Biochemist: The target is the BRCT domain of DNA ligase from Dichelobacter nodosus: IIDAPLLGKTVVITGTLPSLSRAEAQKRLETLGAKVTSQVSRQTDFLLLGADAGSKLARAQAFSVPIIDEAQLQTWWQHYGNAV

The starting nanobody, numbered sequentially along its chain, is: QVQLVESGGGLVQAGGSLRLSCAASGSISNPFLEGWYRQAPGKQRELVAAIDNIRLAHYADSVKGRFTISRGNAKNTVYLQMNSLSVEDTAVYYCAATLTFSGSEGYPESQFDYWGQGTQVTVSS

Co-folded model of the target and the binder:
């Protein structure tokens, strides 16, 4: 089902995003089917990276967790988030 | 170490089809973005297609409707199906992958951390 493109994906948000608040970004990710968690593990599917990231960035790099930015979330949101 | 290996290149008549494959090994088992670039003689390497890990694909305008990028289900393998080939498609095709992607920067080569050695595609008239 393409209505939940991130179904089964686990995401951690870290740092300050350029235009979305953490709560707004989390809501968008959850609308797309993702589970947003607070800790990076080897099972984390994406780190959504903002400015001034702390230890979560280092953990994501150590575990080879894919790292994306707000612009990529916006791309997914524009493509999937307004679908009816 | 991470290795990307392309296969499926070769000589084909105009109007024909080829399917390229790219297999990854080593520590890159779950890249965010995988893609294909090509470099024709005397030209700069250019994006052909890219696909992210939720299967959203992007294509260069010159290949839209003719080429299809896809991901394999059982292996970390990416395919490029090339149909309706013309002499302008003659190039070395490179597989590329990255774990880190900034959506605001588009698809410059500098965003891709891993590259294959390339496979030649030659389209004869």

Structural biologist: Every structure and binding effect we discuss is computed, not measured.

Biochemist: The first design makes G103L and D113A in the nanobody. Gly103 hydrogen-bonds through its backbone to target Asp69, while Asp113 has no lasting contact. What happens?

Structural biologist: The pair is predicted to be advantageous, and this design becomes the reference, the one we build on and compare against. Leu103 keeps the backbone bond and lies against target Ala71, Gln72 and Thr75. Nanobody Ser104 replaces Ser102 in bonding to Asp69. Covering that helix may help, but neither substitution can take sole credit.

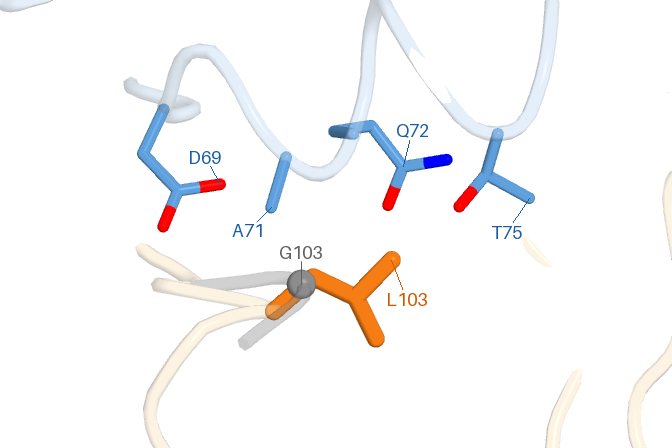
G103L is shown with the old residue gray, the new one orange, and target Asp69, Ala71, Gln72 and Thr75 blue. In every panel, a dashed line is a polar contact in that particular model; only those that persist from model to model count as bonds in the text.

Biochemist: What about L56V with L99F? Leu56 touches target His79; Leu99 touches target Ser64 and pairs backbones with Ile67.

Structural biologist: That scores below the reference. Val56 meets target Tyr80 instead of His79, and Phe99 adds target Pro66. Shortening residue 56 may cost more than the ring supplies.

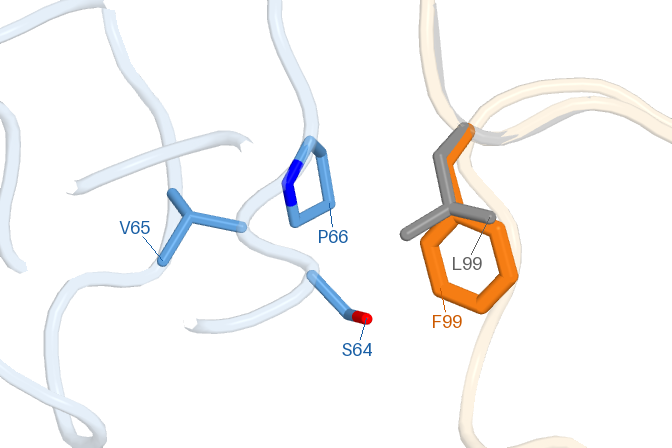
L99F is shown beside target Ser64, Val65 and Pro66.

Biochemist: And L103I alone, where leucine bonds to target Asp69 and covers Ala71, Gln72 and Thr75?

Structural biologist: It is predicted to be severely damaging. Isoleucine loses Gln72 and the backbone bond, and nanobody Ser104 also releases Asp69. Branching so near the backbone probably distorts the loop.

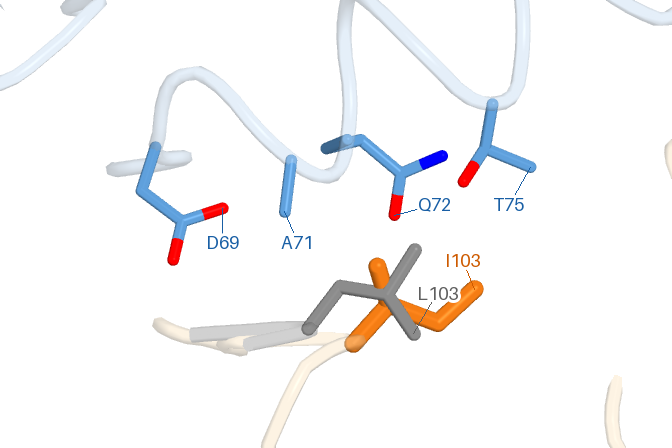
L103I appears with target Asp69, Ala71, Gln72 and Thr75.

Biochemist: Next come D52E and S102G. Asp52 rests against target Trp76 and hydrogen-bonds to it; Ser102 only grazes target Asp69.

Structural biologist: The design scores far below the reference, with no reliable binding arrangement to inspect. Glutamate might overreach Trp76, or glycine might loosen CDR3.

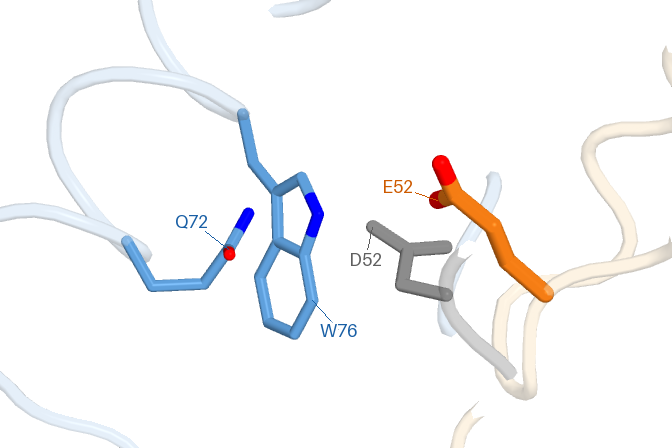
D52E is drawn near target Gln72 and Trp76.

Biochemist: How about N53L with E105S? Asn53 contacts target Phe46, and Glu105 has no steady partner.

Structural biologist: They are predicted to be tolerated without benefit, so the reference stays. Leu53 adds target Lys9, while nanobody Phe32 loses target Phe46. Gains and losses may cancel.

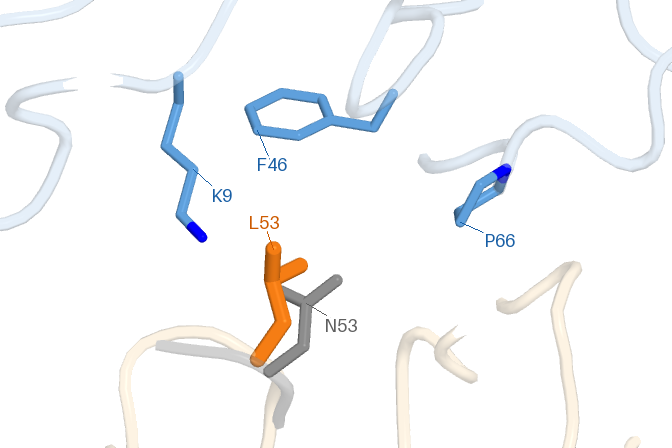
N53L is shown among target Lys9, Phe46 and Pro66.

Biochemist: Take I54V with L103Y. Ile54 sits against target Leu6 and Trp76, and Leu103 spans target Asp69 and the adjoining helix.

Structural biologist: Together they score far below the reference, and the nanobody cannot be placed with confidence. Valine may underfill a hydrophobic patch, or tyrosine may crowd the helix.

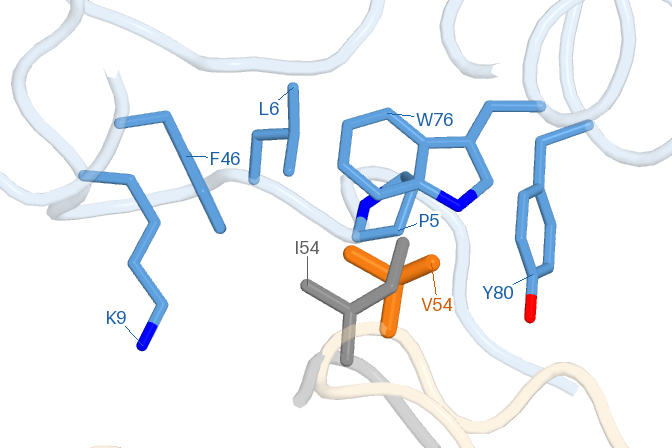
I54V appears with target Pro5, Leu6, Lys9, Phe46, Trp76 and Tyr80.

Biochemist: What does L99W do, given leucine's contact with target Ser64 and backbone bond to Ile67?

Structural biologist: It scores level with the reference and is not kept. Tryptophan preserves both and adds target Pro66, suggesting that extra bulk fits here but earns little.

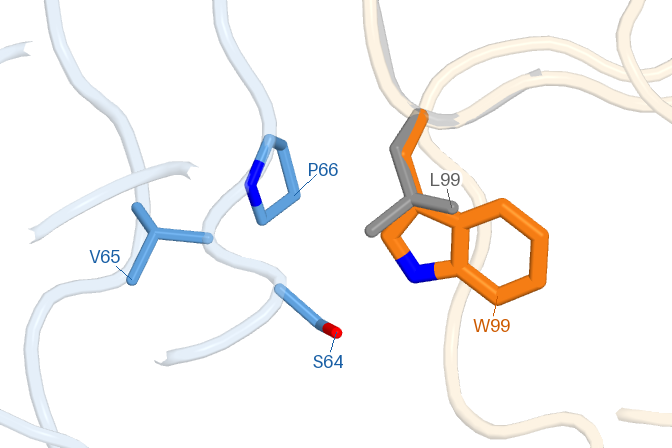
L99W is drawn beside target Ser64, Val65 and Pro66.

Biochemist: Now N53L comes with T100Y. Asn53 touches target Phe46, and Thr100 touches target Ile67.

Structural biologist: This design scores above the reference and replaces it. Tyr100 stays on Ile67, Leu53 only brushes target Asp45 and Phe46, and nanobody Leu99 gains target Pro66. The aromatic ring may cover Ile67 better, since N53L brings no gain in its earlier pairing, but T100Y is not isolated.

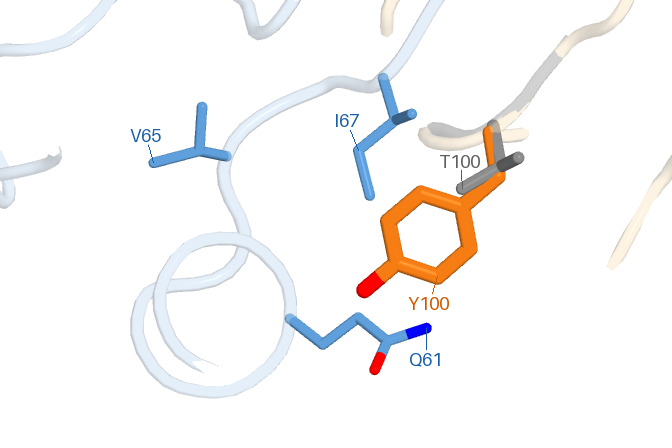
T100Y is shown with target Gln61, Val65 and Ile67.

Biochemist: What about Y100W with L103G? Tyr100 lies on target Ile67; Leu103 bonds to target Asp69 and touches Ala71 and Gln72.

Structural biologist: The combination is predicted to be damaging. Trp100 adds target Leu49, while Gly103 keeps its backbone bond but gives up the helix, and nanobody Ser104 loses Asp69. The larger ring may fit poorly, alone or combined with a more flexible loop.

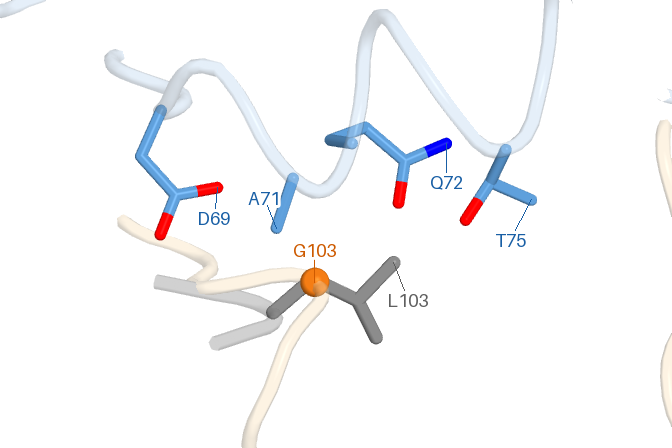
L103G appears beside target Asp69, Ala71, Gln72 and Thr75.

Biochemist: And E34T, in CDR1, where glutamate makes no persistent target contact?

Structural biologist: It is predicted to be tolerated, leaving the reference unchanged. Threonine makes none either, which probably explains the indifference.

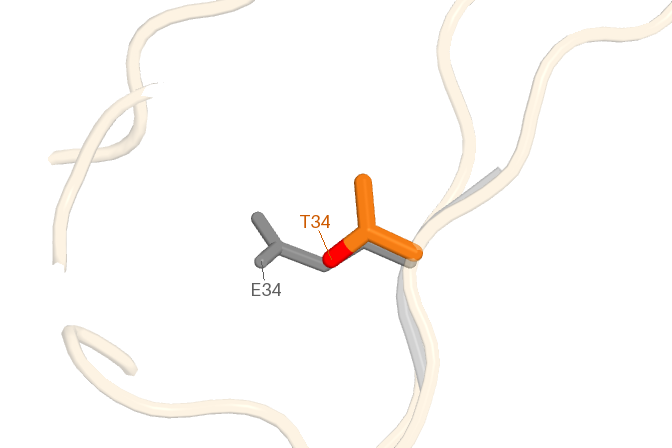
E34T is shown with no target residue close enough to draw.

Biochemist: Nearby is F32L. Phe32 nestles against target Ile68, Gln72 and Trp76.

Structural biologist: That substitution scores far below the reference. Leucine retains only Ile68, and nanobody Ser104 loses its bonds to target Asp69. The broad ring seems necessary to bridge the target's loop and helix.

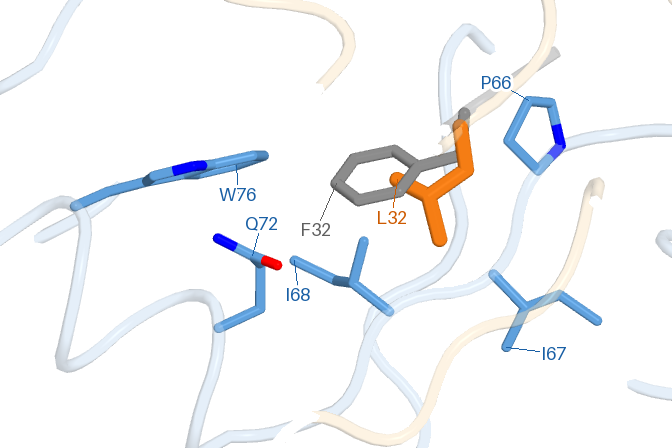
F32L is drawn among target Pro66, Ile67, Ile68, Gln72 and Trp76.

Biochemist: How do F101N and S102N fare? Phe101 pairs backbones with target Ile67, and Ser102 skims target Asp69.

Structural biologist: They are predicted to be highly damaging, and no dependable complex emerges. Asparagine could make the same backbone bond, so perhaps the loop's shape suffers, through either substitution.

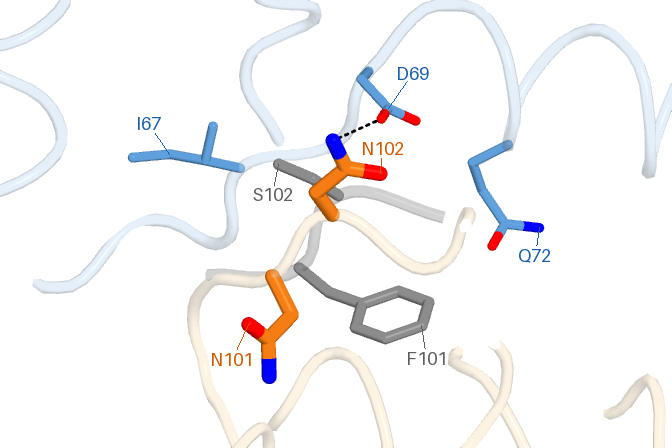
F101N and S102N appear with target Ile67, Asp69 and Gln72.

Biochemist: Then P31F, where proline has no stable contact with the target?

Structural biologist: It is predicted to be advantageous and joins the reference. Phe31 has no stable contact either, but nanobody Asn30 gains a hydrogen bond to the backbone of target Ser64. Replacing proline may let CDR1 settle differently.

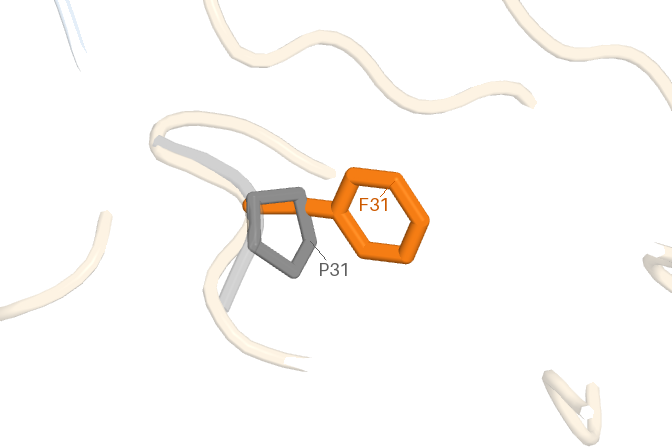
P31F is shown without target residues, none being near enough.

Biochemist: Consider Y100D with F101W. Tyr100 rests on target Ile67, and Phe101 bonds to that residue's backbone.

Structural biologist: This scores far below the reference. Both contacts survive and Trp101 adds target Gln72, so the contacts don't explain it. A charge beside hydrophobic Ile67 could be costly, as could the bulkier ring.

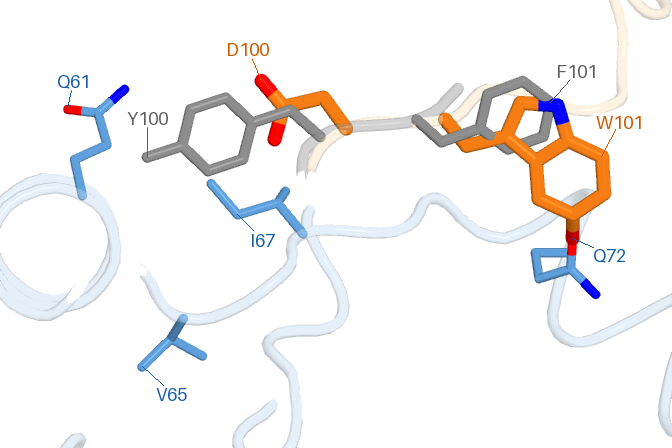
Y100D and F101W are drawn with target Gln61, Val65, Ile67 and Gln72.

Biochemist: What of S102H with L103F? Ser102 hardly reaches target Asp69, while Leu103 bonds to it and covers target Ala71, Gln72 and Thr75.

Structural biologist: The pair is predicted to be damaging, although the same contacts remain. Crowding by the larger side chains is only a guess.

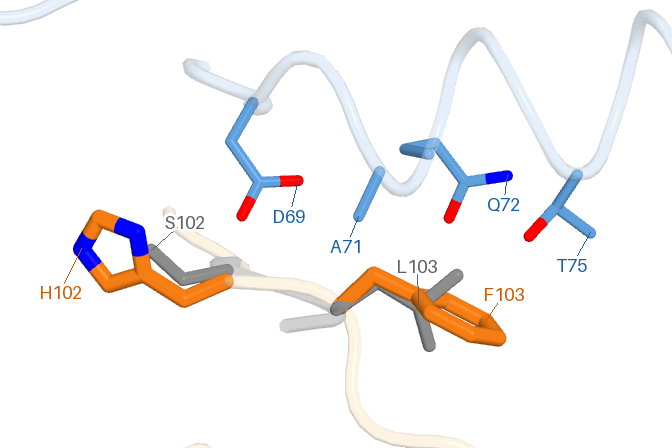
S102H and L103F appear beside target Asp69, Ala71, Gln72 and Thr75.

Biochemist: And L103G alone, replacing that same leucine on the target helix?

Structural biologist: It scores about even with the reference, which keeps leucine. Glycine retains the backbone bond but loses the helix contacts. In possible compensation, nanobody Phe101 reaches target Gln72, and Ser102 takes over target Asp69 from Ser104. So leucine looks dispensable here, which casts suspicion on Y100W in the earlier pairing.

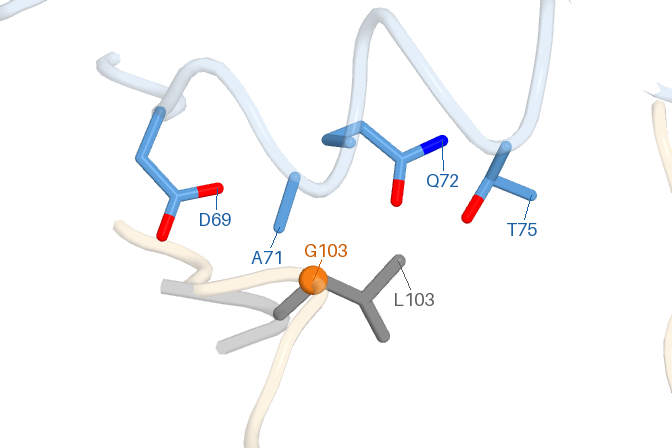
L103G is shown against target Asp69, Ala71, Gln72 and Thr75.

Biochemist: How about L99W with S104H? Leu99 contacts target Ser64, Pro66 and Ile67; Ser104 bonds to target Asp69 through backbone and side chain.

Structural biologist: The design scores far below the reference and has no convincing placement. Since L99W alone is tolerated in an earlier background, histidine is the likelier cause, perhaps being too large for serine's place beside Asp69.

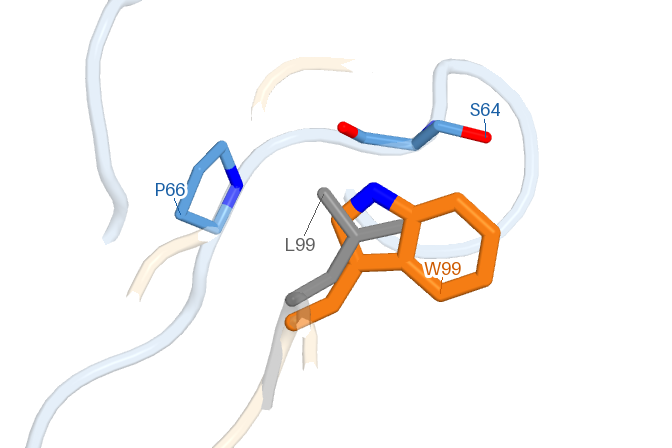
L99W is drawn next to target Ser64 and Pro66.

Biochemist: Which design comes out best overall?

Structural biologist: The one carrying P31F, N53L, T100Y, G103L and D113A. It scores far above the start, with a confidently predicted interface: QVQLVESGGGLVQAGGSLRLSCAASGSISNFFLEGWYRQAPGKQRELVAAIDLIRLAHYADSVKGRFTISRGNAKNTVYLQMNSLSVEDTAVYYCAATLYFSLSEGYPESQFAYWGQGTQVTVSS

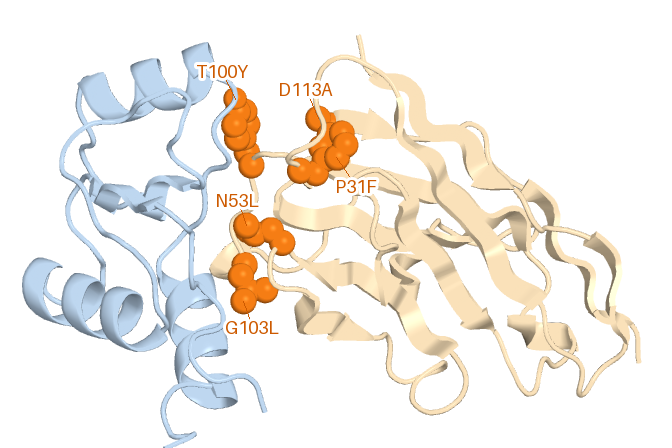
The final complex shows the target in pale blue and the nanobody in pale orange, with substituted side chains as orange spheres.

Biochemist: So what does this target want from a binder?

Structural biologist: The predictions favor hydrophobic cover around target Trp76, supplied by the nanobody's aromatic Phe32 and aliphatic Ile54, with Asp52 adding a hydrogen bond and Leu56 reaching target His79. They also prefer phenylalanine to proline at nanobody position 31, apparently indirectly.

In CDR3, they favor backbone bonds from Leu99 and Phe101 to target Ile67, with Tyr100 lying over it. Position 99 accepts a larger hydrophobic residue. Target Asp69 is best met by the backbone of leucine or glycine at nanobody position 103, plus a neighboring serine.

The clearest things to avoid in the nanobody are leucine at 32 and isoleucine at 103. Paired substitutions also caution, less conclusively, against lengthening residue 52, shortening 54 or 56, placing aspartate or tryptophan at 100, replacing Phe101, and putting rings at 102 through 104.